# Fitting a nanobody to a nucleotidyltransferase

The site on this nucleotidyltransferase poses a problem of mixed chemistry. Aromatic and aliphatic side chains lie among acids, bases and backbone groups, spread over helices, strands and loops. A binder must cover the oily parts without leaving polar atoms buried and unpartnered.

Target sequence: MKLSKEDIQKIKTVLELSPVDKAYIFGSYARGDADMDSDIDILLELDYSQHIGLAFVKIKNDLEDILKKPVDLLTEKSISKHISSFIKSDKKLIYER

Starting nanobody: QVQLQESGGGLVQAGSSLRLACAATGSIGLILITGWYRQAPGKQRGMVAIIVGRSNIFYADSVKGRFTISRDNAKNTVYLQMNSLKPEDTATYYCHALALRVGDYYVTEYDYWGQGTQVTVSS

Nothing here is measured: all structures and outcomes are computed predictions. Residues are numbered sequentially along each chain, not by an antibody scheme. Each design modifies the template, meaning the best nanobody so far. Target residues are labelled as such; all others belong to the nanobody.

## Design 1: V52I

V52, in CDR2, rests against target F26 and I83. Lengthening it to isoleucine leaves predicted binding about the same. The new residue also reaches target I87, while H96 loses target H82. Either branched side chain seems to suit this hydrophobic patch, and the template stays.

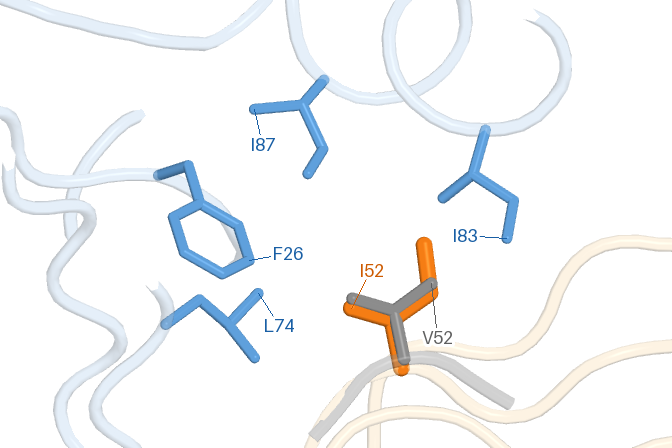
V52I near target F26, L74, I83 and I87, with the old side chain gray, the new one orange and target residues blue. Only one of the repeated predictions is pictured each time, with dashes for its possible hydrogen bonds; the text counts only contacts that most of the models share.

## Design 2: S55R and V107S

S55 in CDR2 only grazes target D39 and D72; V107 in CDR3 lies against target I52 and G53. The pair is computed to be neutral and is not kept. R55 hydrogen-bonds to the backbone of target D37, but S107 makes little contact and nearby CDR3 packing loosens. Gains and losses may cancel.

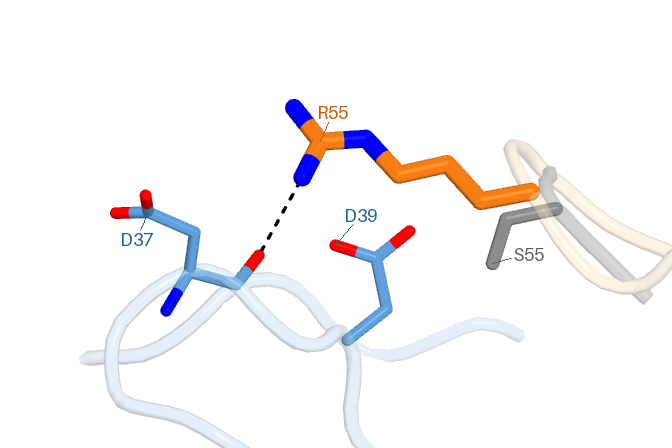
S55R beside target D37 and D39.

## Design 3: F58Y

F58, in CDR2, leans on target F86. With tyrosine here, the nanobody is about as likely to bind, by the model. The ring keeps its partner and the hydroxyl finds no evident role, so the template is unchanged.

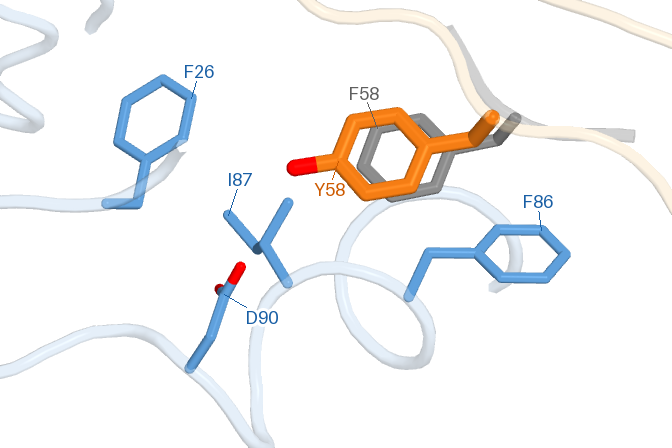
F58Y with target F26, F86, I87 and D90.

## Design 4: L32Q

L32, in CDR1, touches target L74. Glutamine is predicted to strengthen binding greatly, and this design becomes the template.

Q32 keeps that contact, adds target S78 and hydrogen-bonds to the backbone of target L73 and T75. Its amide can both donate and accept, so it probably satisfies strand backbone groups that leucine could only cover. Elsewhere, L30 meets target F56, L98 meets target H82, and E109 hydrogen-bonds to target Y48.

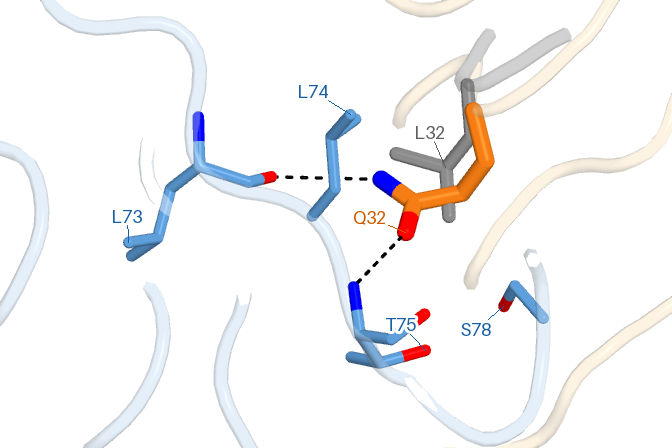
L32Q with target L73, L74, T75 and S78.

## Design 5: L30R and G53N

L30 in CDR1 contacts target F56, while G53 in CDR2 sits loosely by target D72 and L74. Together the replacements are computed to be highly unfavorable, and they are dropped. The model cannot place this nanobody reliably, so there are no contacts to interpret. Putting polar groups beside hydrophobic surface may be costly, but neither replacement can be singled out.

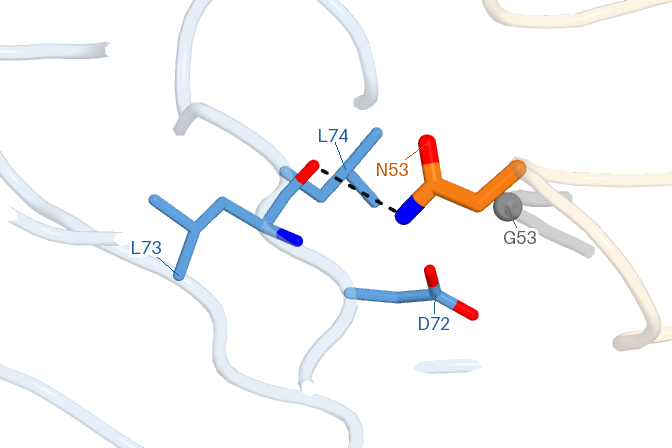
G53N near target D72, L73 and L74.

## Design 6: Y106G

Y106, in CDR3, just brushes target G53. Removing its side chain is predicted to weaken binding, so tyrosine stays. G106 is equally peripheral, but E109 trades its links to target Y48 and K77 for hydrogen bonds to target S78. The direct contacts explain little; glycine may leave the loop too flexible.

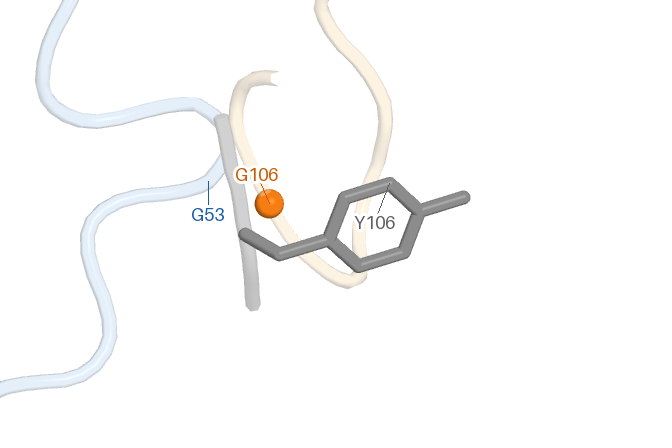
Y106G beside target G53.

## Design 7: V107L

V107 lies against target I52 and G53. Leucine makes the nanobody more likely to bind, by the model, and joins the template. L107 keeps target I52 and exchanges target G53 for target F56, so its longer reach plausibly gives better hydrophobic packing. E109 also shifts from target Y48 to target S78, though a similar shift occurs in design 6.

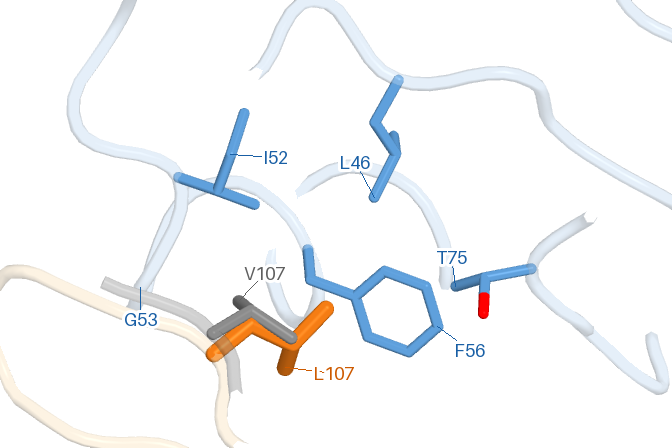
V107L among target L46, I52, G53, F56 and T75.

## Design 8: L30I and D111E

L30 touches target F56. D111, in CDR3, forms a salt bridge with target K81 and a hydrogen bond with target H82. Replacing both has no clear effect on predicted binding, and the template stands. I30 retains its partner, while E111 keeps only the hydrogen bond, hinting that the salt bridge contributes little.

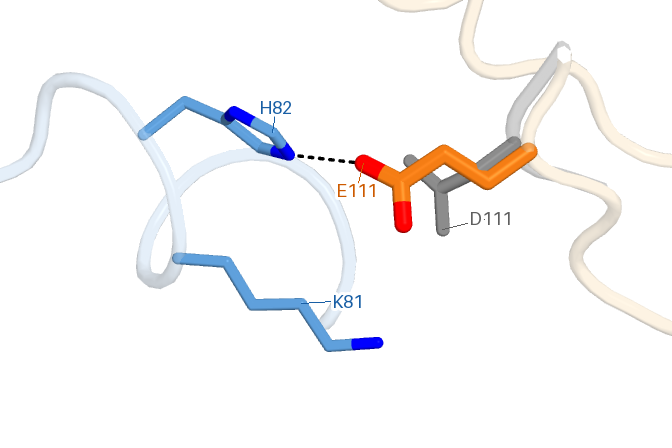
D111E with target K81 and H82.

## Design 9: F58Y

F58 still meets target F86 in the current template. Tyrosine is again computed to be neutral and is not adopted. It makes the same contact, so the intervening replacements seem to have created no use for its hydroxyl.

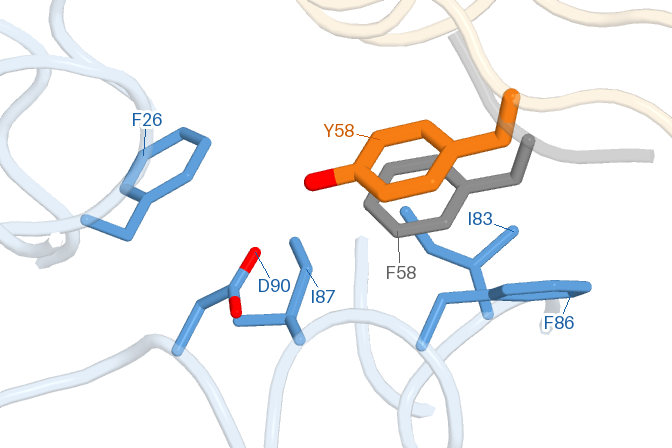
F58Y among target F26, I83, F86, I87 and D90.

## Design 10: Y105P

In this template, Y105 of CDR3 only skims target H51, I52 and G53. Predicted binding holds level with proline, which is not kept. P105 touches target H51 and forms main-chain hydrogen bonds with the backbone of target I52 and G53. These closer contacts bring no evident benefit.

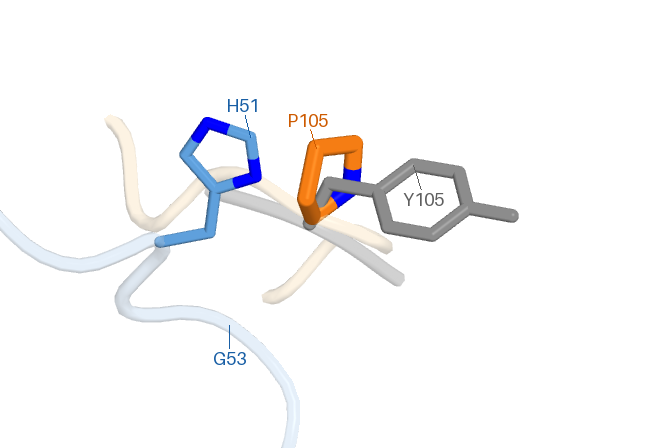
Y105P near target H51 and G53.

## Design 11: F58I

Isoleucine replaces the ring that contacts target F86. The model finds binding about equally likely, so F58 remains. I58 still reaches target F86, although framework residue Y37 loses its hydrogen bond to target H82. Aromaticity appears unnecessary here.

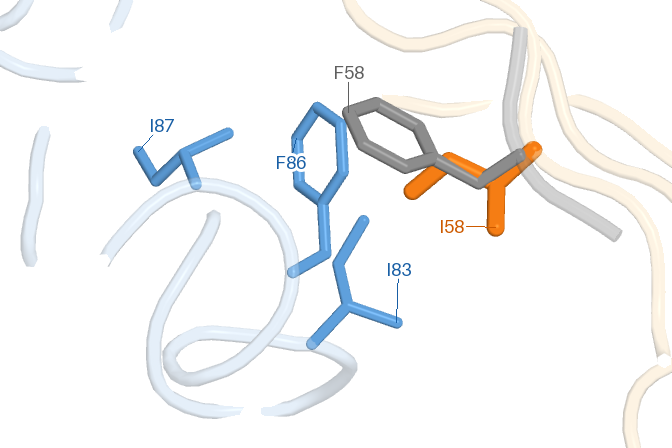
F58I with target I83, F86 and I87.

## Design 12: F58G

Glycine removes the side chain facing target F86 altogether. Even this is computed to be neutral, and the template is retained. G58 hardly reaches target F86 and framework residue M47 loses it too, but V52 picks it up. That compensation may be why the ring is dispensable.

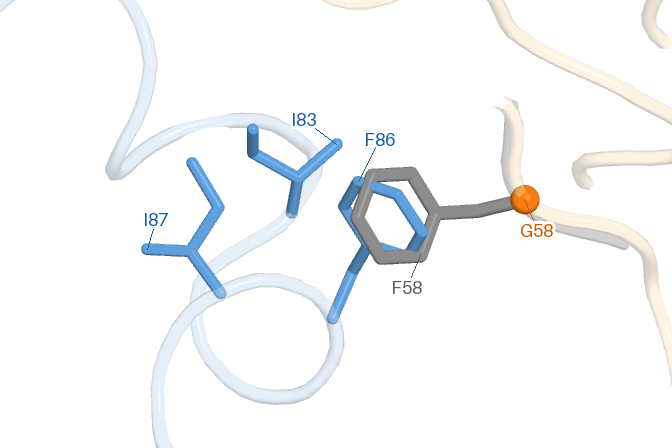
F58G with target I83, F86 and I87.

## Design 13: F58W

Tryptophan puts a larger ring where F58 meets target F86. It is predicted to weaken binding and is discarded. W58 spreads across target I83, F86 and I87, yet R54 loses its packing and backbone hydrogen bond with target D72, and Y37 loses its bond to target H82. The bulk probably displaces CDR2, costing more than the added contact returns.

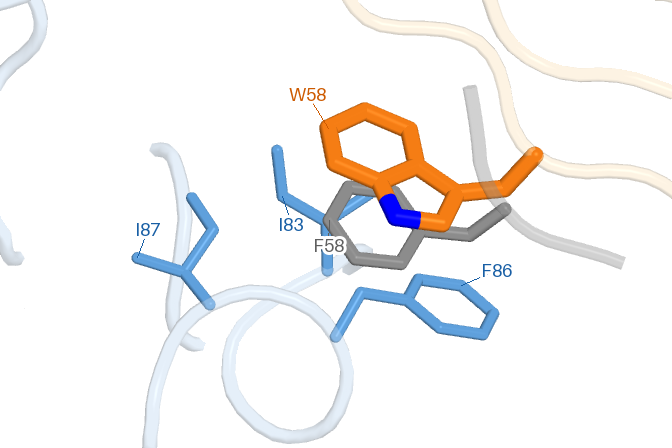
F58W with target I83, F86 and I87.

## Design 14: D111E

D111, which links to target K81 and H82, is now replaced alone. Predicted binding is essentially unchanged, and aspartate stays. E111 again keeps the hydrogen bond and loses the salt bridge, supporting the inference that this ion pair matters little.

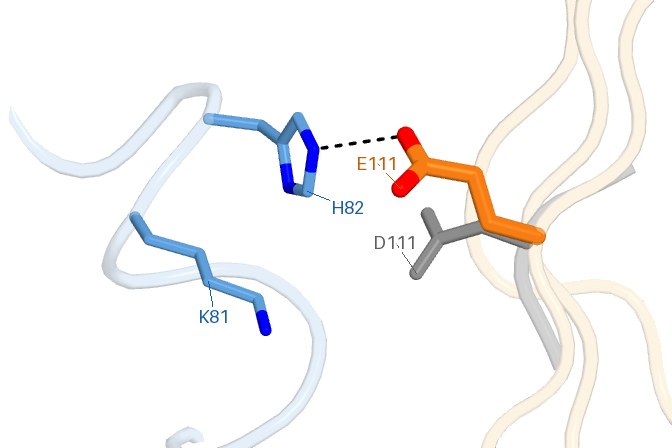
D111E beside target K81 and H82.

## Design 15: L30A and G103S

L30 rests on target F56, and G103 in CDR3 hovers by target G53 and L54. By the model, the pair makes binding neither more nor less likely, and it is set aside. A30 has no persistent partner, while S103 gains a main-chain hydrogen bond to the backbone of target L54. The effects may offset each other, or both may be small.

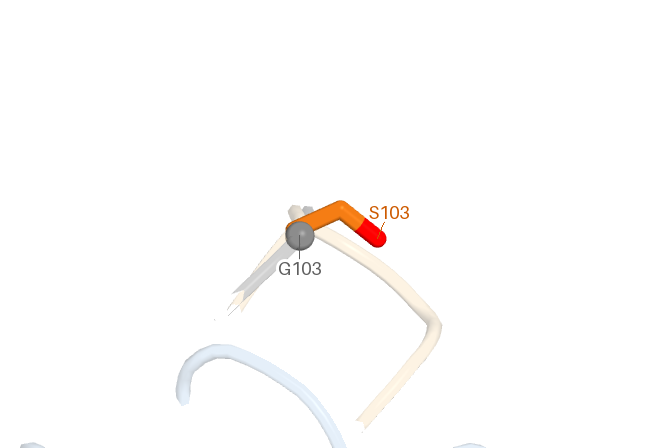
G103S, with no target residue near enough to be drawn.

## Design 16: Y105H

Y105 makes only glancing contact with target H51, I52 and G53. Histidine is computed to make no real difference, so tyrosine remains. H105 settles against target H51. Taken with the proline result, this suggests a permissive position.

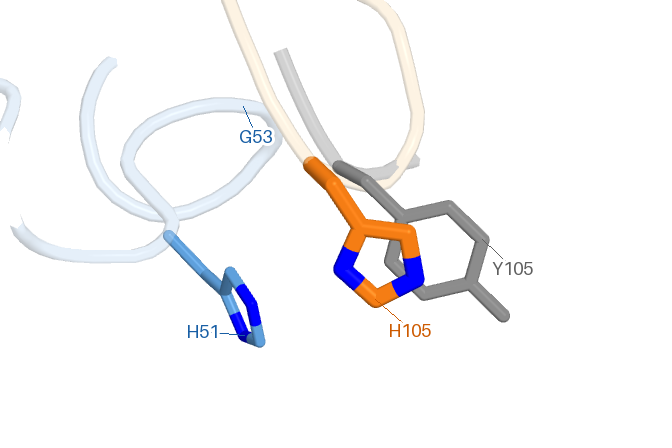
Y105H near target H51 and G53.

## Design 17: L30I, I33H and E109P

L30 contacts target F56, and I33 in CDR1 contacts target I79 and H82. E109 in CDR3 lies against target K77 and hydrogen-bonds to target S78. The combination is computed to be favorable, and all three enter the template.

I30 keeps target F56. H33 touches target I83 and hydrogen-bonds to the backbone of target S78, a residue that P109 scarcely reaches. Histidine may take over glutamate's polar role while proline stiffens CDR3, but their contributions cannot be separated.

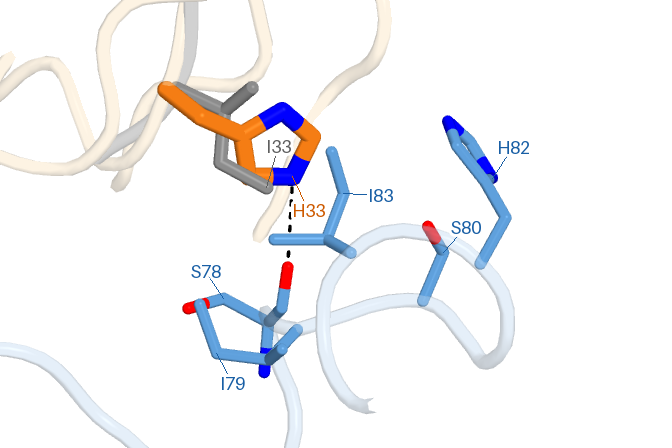
I33H among target S78, I79, S80, H82 and I83.

## Design 18: G53L and V102P

G53 makes little contact with target D72 and L74, while V102 in CDR3 covers target G53, L54 and V57. The pair is predicted to strengthen binding and is carried forward.

L53 now nestles among target F26, D41, D72, L73 and L74. Its neighbor R54 swaps a backbone hydrogen bond for a salt bridge with target D72. P102 retains target G53 and V57. Filling the space beside glycine is a plausible reason for the gain, although proline may also help by restraining its loop.

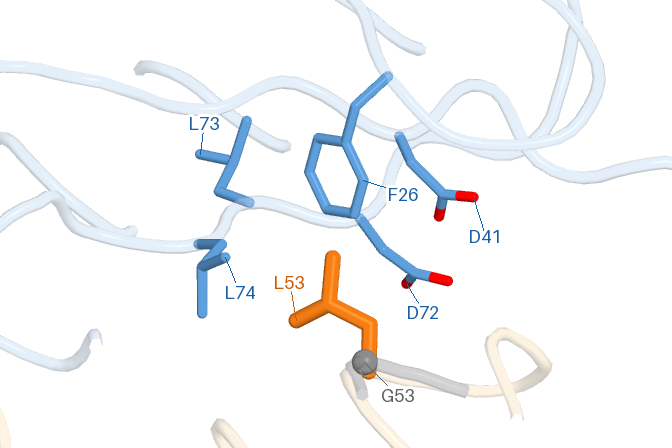
G53L among target F26, D41, D72, L73 and L74.

## Design 19: Q32N and Y105Q

Q32 hydrogen-bonds to the backbone of target L73 and T75 and contacts target L74 and S78. Y105 now touches target H51 and pairs its backbone with that of target I52. With both replaced, the nanobody is far less likely to bind, by the model, and the template is kept.

Q105 preserves tyrosine's contacts. N32 keeps target L74 and S78 but loses the strand hydrogen bonds, and packing by H33, M47 and V52 thins. Asparagine, one carbon shorter, probably cannot reach the backbone. It is the likelier cause, though it is not tested alone.

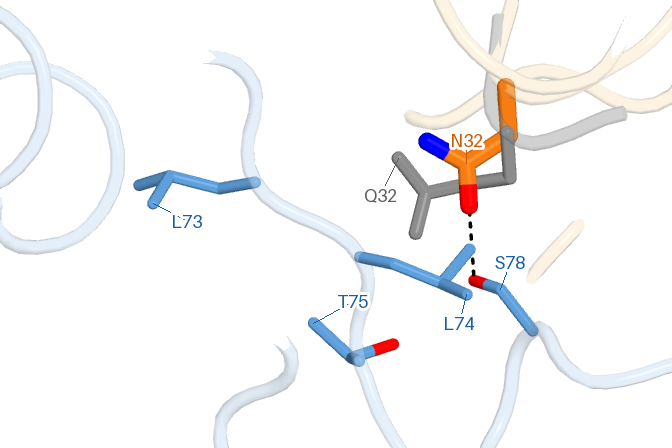
Q32N with target L73, L74, T75 and S78.

## What the target wants

The best design overall is design 18, which carries L30I, L32Q, I33H, G53L, V102P, V107L and E109P. It is predicted to bind far more strongly than the starting nanobody.

Final nanobody: QVQLQESGGGLVQAGSSLRLACAATGSIGIIQHTGWYRQAPGKQRGMVAIIVLRSNIFYADSVKGRFTISRDNAKNTVYLQMNSLKPEDTATYYCHALALRPGDYYLTPYDYWGQGTQVTVSS

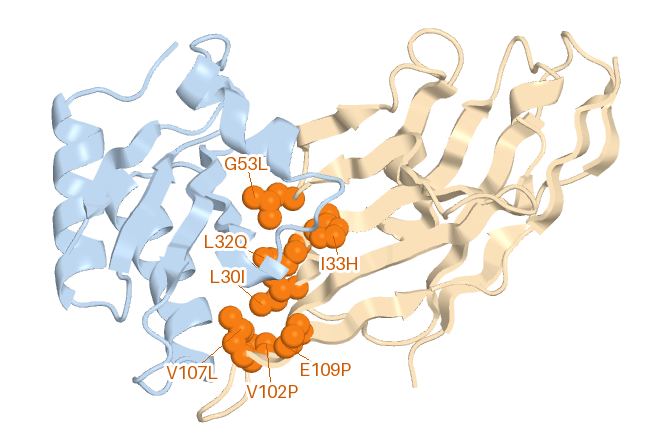
The final complex, with the target pale blue, the nanobody pale orange and side chains that differ from the start as orange spheres.

Above all, the predictions favor glutamine at nanobody position 32, with the length and polarity to bond to the backbone of target L73 and T75. Around it they favor aliphatic packing: leucine at 107 against target I52 and F56, and valine or isoleucine at 52 against target F26 and I83. R54 and N56 supply polar partners for target D39, D41 and D72, although neither is varied.

Leucine at 53 beside target F26 and L74, histidine at 33 by the backbone of target S78, and prolines at 102 and 109 are favored only as parts of combinations. Position 105 appears tolerant, as does 58 short of tryptophan, and 111 accepts either acid.

The predictions argue against tryptophan at 58, glycine at 106, the pairing of L30R with G53N and, most probably, a shortened amide at 32.